# Nanobody replacements at a site on integration host factor subunit alpha

The target, integration host factor subunit alpha from Pseudomonadota: MGKSVIRADLAESIYQQIGLSRSESADIVATILEEVSLSLEKGETVKISSFGSFSVRSKSERIGRNPKTGQEVPITPRRVLSFRPSHILRDRLNDD

The starting binder, a 118-residue nanobody: QVQLVESGGGLVQAGGSLRLSCAASGSTSGINIMGWYRQAPGKQRDFLAVIISGRFTHYADSVKGRFTISRDNAKNTAYLQMNSLKVEDTAVYYCAAGRLGSDSDPYWGQGTQVTVSS

Co-folded model of the target and the binder:
Amino acid sequence: MGKSVIRADLAESIYQQIGLSRSESADIVATILEEVSLSLEKGETVKISSFGSFSVRSKSERIGRNPKTGQEVPITPRRVLSFRPSHILRDRLNDD
Amino acid sequence: QVQLVESGGGLVQAGGSLRLSCAASGSTSGINIMGWYRQAPGKQRDFLAVIISGRFTHYADSVKGRFTISRDNAKNTAYLQMNSLKVEDTAVYYCAAGRLGSDSDPYWGQGTQVTVSS
Repeated sequence: MGKSVIRADLAESIYQQIGLSRSESADIVATILEEVSLSLEKGETVKISSFGSFSVRSKSERIGRNPKTGQEVPITPRRVLSFRPSHILRDRLNDD
Repeated sequence: QVQLVESGGGLVQAGGSLRLSCAASGSTSGINIMGWYRQAPGKQRDFLAVIISGRFTHYADSVKGRFTISRDNAKNTAYLQMNSLKVEDTAVYYCAAGRLGSDSDPYWGQGTQVTVSS
């Protein structure tokens, strides 16, 4: 049975690896996530070396058509987040 | 089976600068935490700076604004640029490297001496 990794697990790893206080380690995790979130909100690509990139794409408003009635209906625009893993990360997942 | 080798230490006058290097070799895949620490005689080892995923940095208050950590992922090398050095910065400087989420202890270098004279 698998366990999901949460923020607290990342902070604990920082505590164990770096030796900062647990509070300071949690702050580091929070700051990283906030920085990524803010950049994505602006529509900027976030590239993290040896890990991957996050990008935001807009889907335009367009007119669809009801296949039963033929009536045109609008499809509202929205933004979509995508993640593209780096080659290094893909190799880590698939190579031993 | 990761080896860390520090270099760039030495004698420098107060107010001066040094750049330390830490080259990682061996089984370096997945190393995403690199950091710098120092230990003065008779004192505990102090945290100075860390870089995570080659991008996110954090500094001890005592060195903020004077020290800058960076990493060259292609060379598996971390750097510590030390400016405005003070006599109090005299210590052995150690590099450490680790993997976020790993149960293994971090790897440590042998240290490089930095001596700041007045």

The site is largely helical. One stretch of the target presents L10, S13, I14, Q17 and I18, and leads through a loop containing L20 to another bearing E24, I28, T31, I32, E35 and V36. Strand residues V46 to I48, the adjoining S49 and helical R92 complete the surface. The nanobody initially meets the first stretch mainly with CDR3, CDR1 and framework residues, and the second with CDR2.

Both chains are numbered sequentially, without an antibody numbering scheme. Each step alters the parent sequence, meaning the best binder so far. Every structure and every gain, loss or tie described here is computed rather than measured.

1. L100F enlarges a CDR3 leucine that rests against target S13. The replacement is predicted to be neutral, and the parent sequence stays. The ring lies against target L10 and I14 instead, while binder H58 loses its packing with target E24, so the changes may roughly cancel.

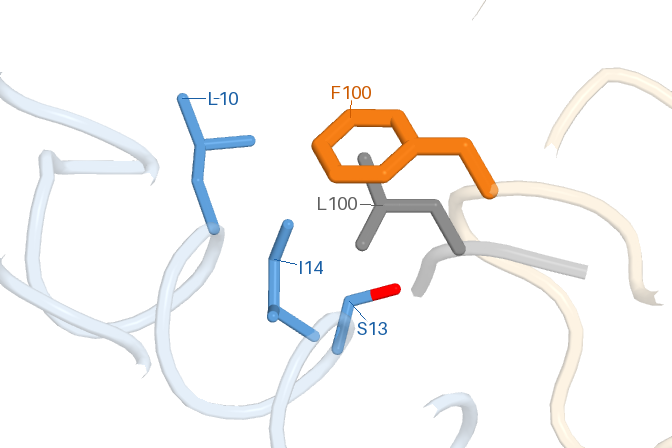
L100F near target L10, S13 and I14, with the old side chain in gray, the new one in orange and target residues in blue. Here and below, any dashes link polar atoms that lie close in one sampled model; the text goes by what most predictions agree on, which may be fewer bonds.

2. H58S and G101S come together. In CDR2, H58 hydrogen-bonds to target E24 and contacts I28; in CDR3, the G101 backbone bonds to target S13. The pair ranks worse and is dropped. No reliable binding geometry emerges. Serine may cover too little surface at 58 or crowd the loop at 101.

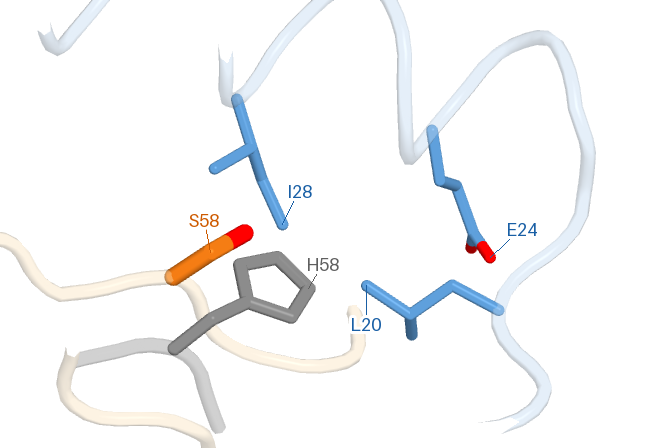
H58S with target L20, E24 and I28.

3. P106G removes a CDR3 proline that only grazes target Q17. The variant is predicted to bind more tightly and becomes the parent sequence. G106 forms a backbone-to-backbone hydrogen bond with Q17. Binder Y37 also gains a bond to the target L20 backbone, and binder A96 and L100 reach target I18 and I14, respectively. Glycine supplies the amide hydrogen that proline lacks, and its flexibility probably lets the loop settle closer.

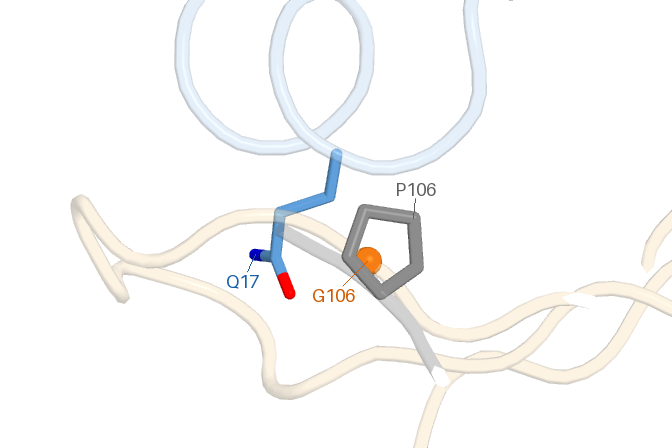
P106G beside target Q17.

4. S29F replaces a CDR1 serine at the fringe of target R92, while G106P replaces the glycine bonded to target Q17. The combination is computed to be unfavorable and is discarded. F29 meets target I88 and R92, but the backbone bond at 106 disappears, along with the Y37 and A96 contacts gained in step 3. That reversal points to proline as the likely cause.

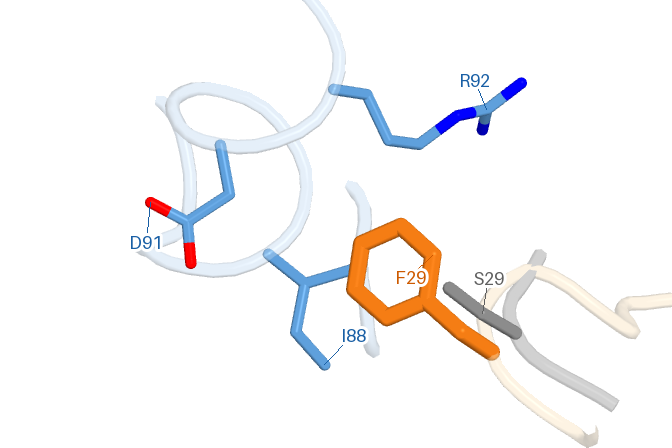
S29F with target I88, D91 and R92.

5. A97R puts a long, charged side chain at a CDR3 position in marginal contact with target I18. The result is a large predicted loss, so alanine stays. The model cannot place this variant with confidence. Arginine is plausibly too bulky and polar for the space near that isoleucine.

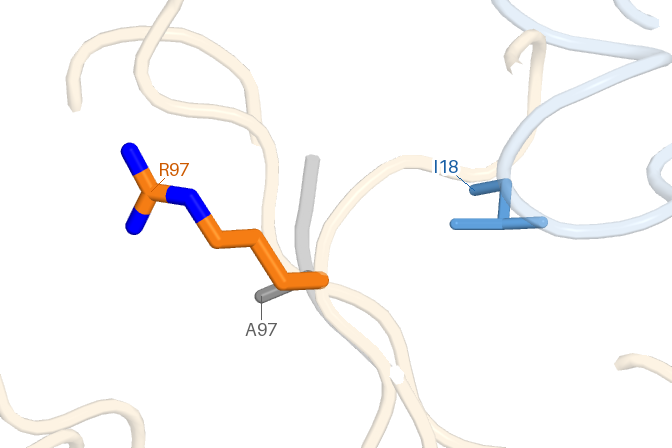
A97R overlaid on the parent's pose, near target I18.

6. S104T and G106N alter CDR3 beside target Q17, which S104 brushes and G106 binds through its backbone. The variant ranks worse and is set aside. Its placement on the target is uncertain. Both replacements add bulk, which may keep the loop from approaching Q17.

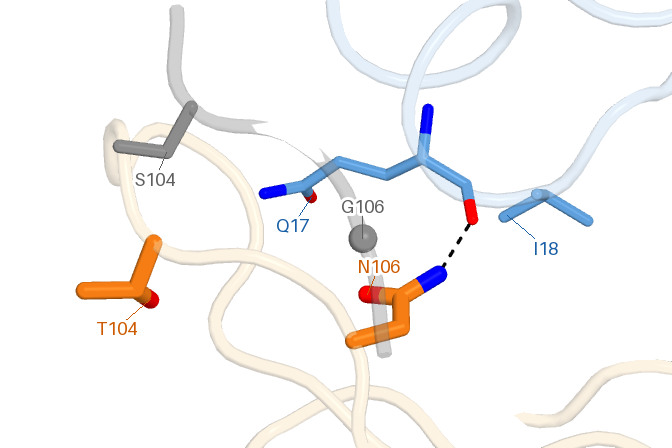
S104T and G106N with target Q17 and I18.

7. F56I changes a CDR2 ring lying against target I32 and E35, and G98Q changes a CDR3 glycine that skims target Q17. The pair is predicted to be strongly deleterious and is rejected. No dependable pose is found. Lost aromatic surface at 56, crowding at 98, or both could be responsible.

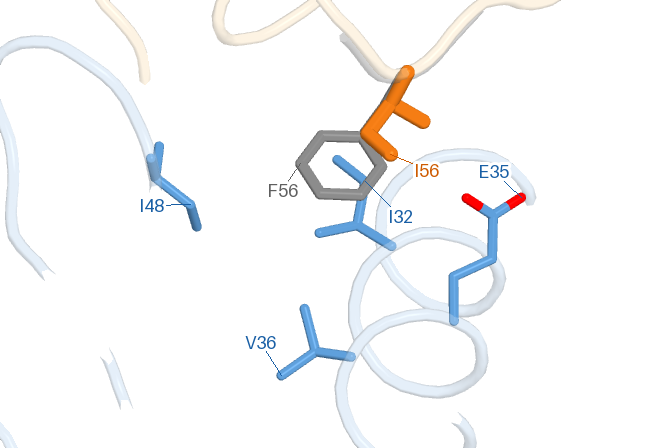
F56I overlaid on the parent's pose, with target I32, E35, V36 and I48.

8. R55W and R99T replace arginines in CDR2 and CDR3. R55 hydrogen-bonds to the target K47 backbone, and R99 uses its own backbone to bond to target Q17. The variant is predicted to bind more weakly, and both arginines stay. T99 keeps the Q17 bond and adds one to target S13, whereas W55 gives up K47 for glancing contact with target E35 and V36. Losing the link to the strand seems the likelier cost.

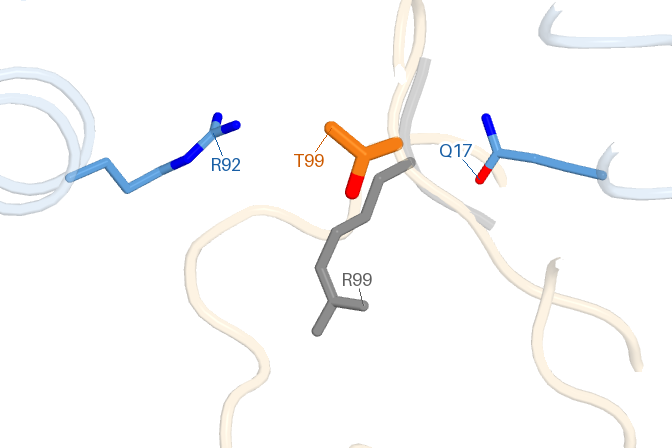
R99T with target Q17 and R92.

9. S29G trims the serine near target R92, and G101P replaces the glycine whose backbone bonds to target S13. This is a predicted loss, leaving the parent sequence unchanged. G29 makes no lasting contact, and P101 leans against target L10 without the S13 bond. Proline cannot donate a backbone hydrogen bond, which may contribute.

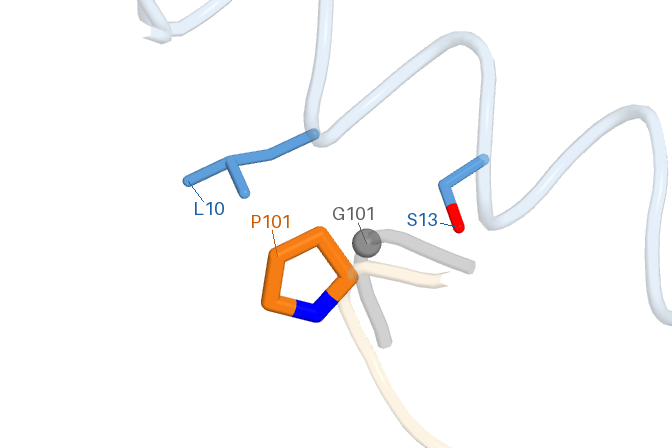
G101P with target L10 and S13.

10. G106A adds just a methyl group to the glycine bonded to target Q17. It is computed to be unfavorable, so glycine remains. Alanine touches Q17 but loses the backbone bond, and the binder's Y37, I52 and A96 lose contacts with target L20, I28 and I18, respectively. Since alanine has an amide hydrogen, glycine's advantage probably lies in its small size or backbone freedom.

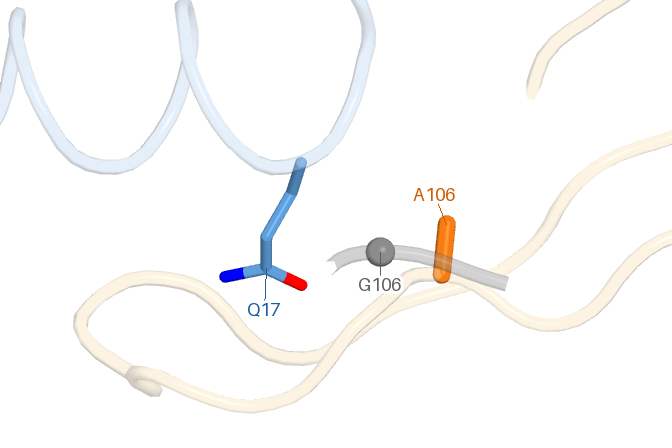
G106A beside target Q17.

11. G54D and F56W both fall in CDR2, where G54 has no persistent target contact and F56 lies against target I32 and E35. The pair is predicted to be beneficial and enters the parent sequence. W56 covers target I32, V36 and I48 and hydrogen-bonds to E35, while binder H58 regains its bond to target E24. Tryptophan's broad ring and NH donor appear to suit this greasy patch with an acidic edge. D54 stays clear of the target, though an indirect contribution is possible.

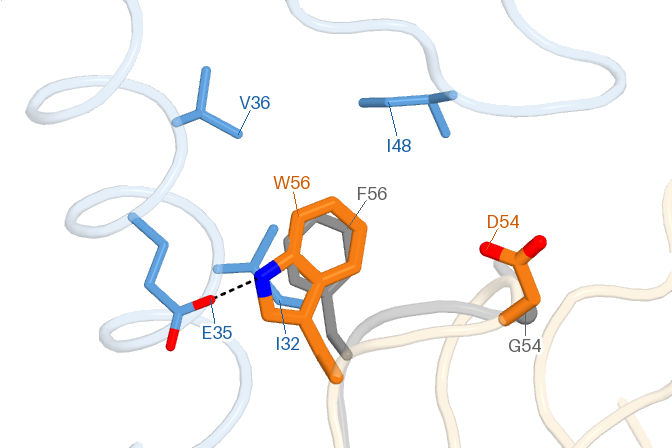
F56W and G54D with target I32, E35, V36 and I48.

12. I52Q replaces a CDR2 isoleucine nestled against target I28 and I32, and G101N replaces the glycine bonded to target S13. The variant ranks far worse and is abandoned. No trustworthy arrangement of the complex results. A polar amide may fit poorly between the target's isoleucines, and asparagine may also disturb CDR3.

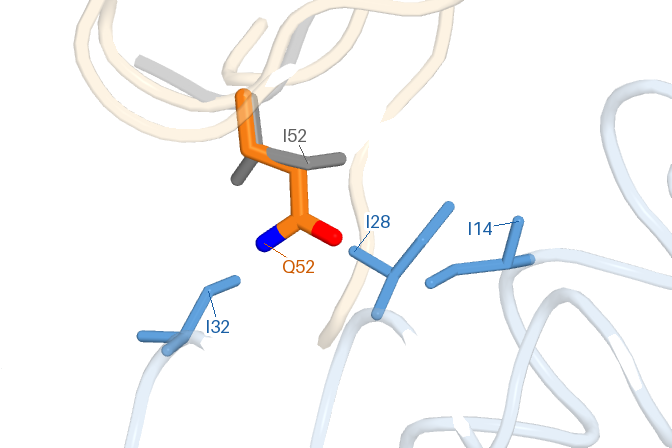
I52Q overlaid on the parent's pose, with target I14, I28 and I32.

13. S29R lengthens the serine that lightly contacts target I88 and R92, while L100I reshapes the leucine against target L10 and I14. Together they give a predicted gain and are carried forward. R29 lies along target R92 and forms a salt bridge with target D95. I100 keeps leucine's partners, and binder I33 now reaches target I14. The charge pair, a snugger hydrophobic fit, or both may explain the gain.

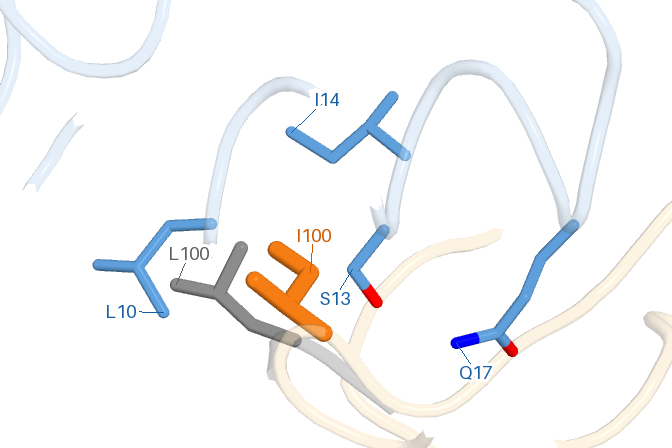
L100I with target L10, S13, I14 and Q17.

14. W56Y changes the tryptophan that contacts target I32 and I48 and bonds to E35; R99L changes the arginine whose backbone bonds to target Q17. The variant is predicted to bind more weakly and is not kept. L99 preserves the backbone bond and touches target R92. Y56 contacts I32 and E35 but loses both I48 and the hydrogen bond, suggesting a poorer match to this patch.

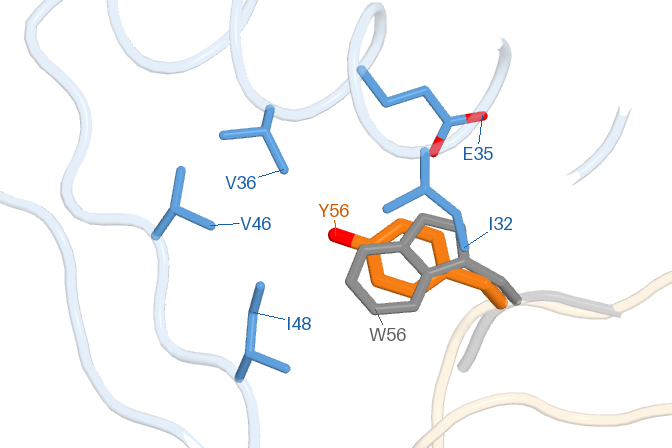
W56Y with target I32, E35, V36, V46 and I48.

15. W56F and I100L restore starting residues, replacing the tryptophan bonded to target E35 and the isoleucine against target L10 and I14. The pair is computed to be strongly unfavorable, and the parent sequence stands. Both positions keep their hydrophobic partners, but the E35 bond is gone, as are binder I33's contact with target I14 and binder H58's bond to target E24. These losses may add up, although neither replacement can be blamed alone.

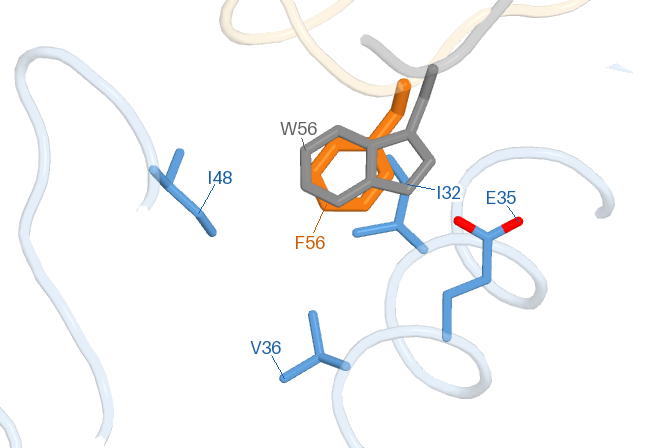
W56F with target I32, E35, V36 and I48.

16. G98T adds a branched side chain where glycine just reaches target Q17 and I18. It ranks far worse, and glycine is retained. The binder has no well-defined pose. Together with step 7, this suggests that position 98 has little room or needs glycine's flexibility.

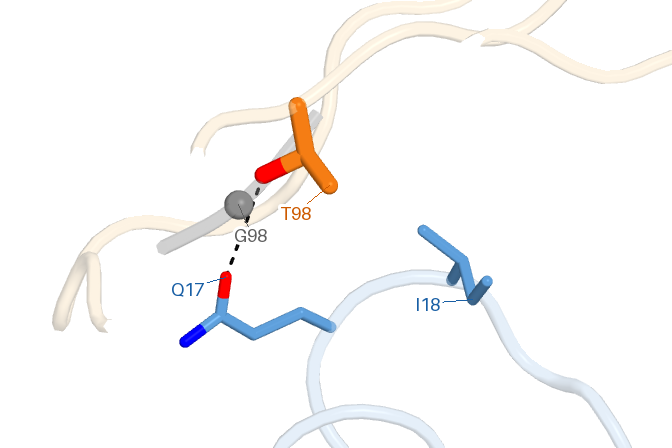
G98T near target Q17 and I18.

17. I52V shortens the isoleucine against target I28 and I32, and H58F replaces the histidine that contacts target I28 and bonds to E24. The variant is predicted to bind more tightly and becomes the parent sequence. V52 retains I32, while F58 spreads across target I28, T31 and I32. Binder V50 and W56 gain target L20 and V36, respectively. Better hydrophobic packing apparently outweighs losing the E24 bond and binder S102's backbone bond to target S13, perhaps because valine makes room for the ring.

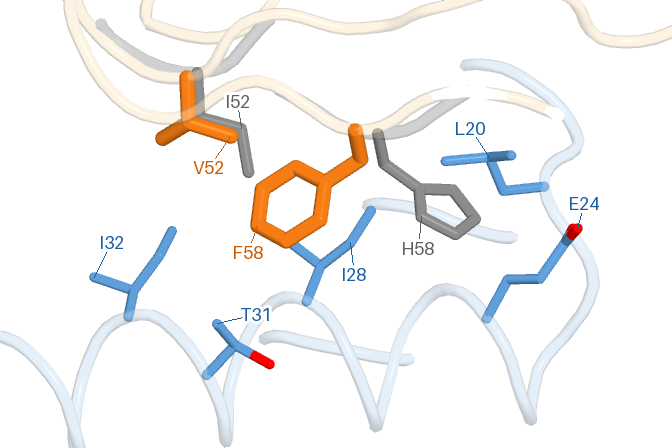
H58F and I52V with target L20, E24, I28, T31 and I32.

The best design overall is that of step 17: QVQLVESGGGLVQAGGSLRLSCAASGSTRGINIMGWYRQAPGKQRDFLAVIVSDRWTFYADSVKGRFTISRDNAKNTAYLQMNSLKVEDTAVYYCAAGRIGSDSDGYWGQGTQVTVSS

It carries S29R, I52V, G54D, F56W, H58F, L100I and P106G, ranks far better than the start, and has a confidently predicted interface.

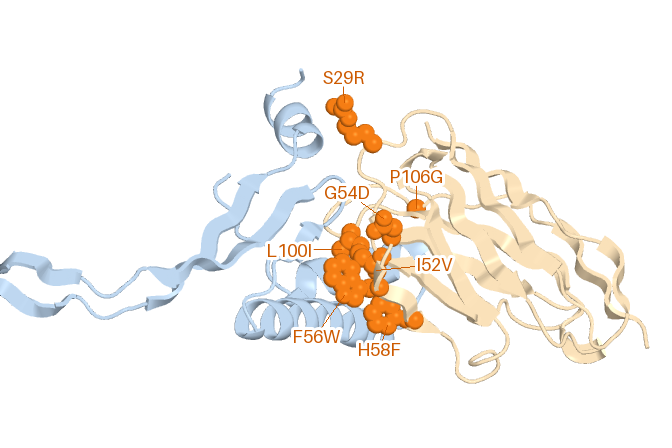
The final complex, with the target in pale blue, the binder in pale orange and side chains that differ from the start as orange spheres.

On this target, the predictions favor two hydrophobic contact areas edged by hydrogen bonds. Over target I28, T31, I32, V36 and I48, they favor a CDR2 with a small aliphatic residue at 52, phenylalanine at 58 and tryptophan at 56, which also bonds to target E35. Target L10, I14, I18 and L20 are covered by the binder's nonpolar I100, I33, A96, W108, F47 and V50.

Around these areas, binder Y37 and R55 bond to the backbones of target I18 and K47, binder N73 bonds to target S49, and the CDR3 backbone engages target S13 and Q17. Arginine at 29 is compatible with the edge near target R92, though its salt bridge is absent from the final model, as is the backbone bond from binder G106.

The clearest things to avoid, by these predictions, are bulk at binder position 97 and replacing the glycines at 98 and 106. On the weaker evidence of paired replacements, they also favor keeping G101 and R55, and avoiding a polar residue at 52, serine at 58 or anything smaller than tryptophan at 56.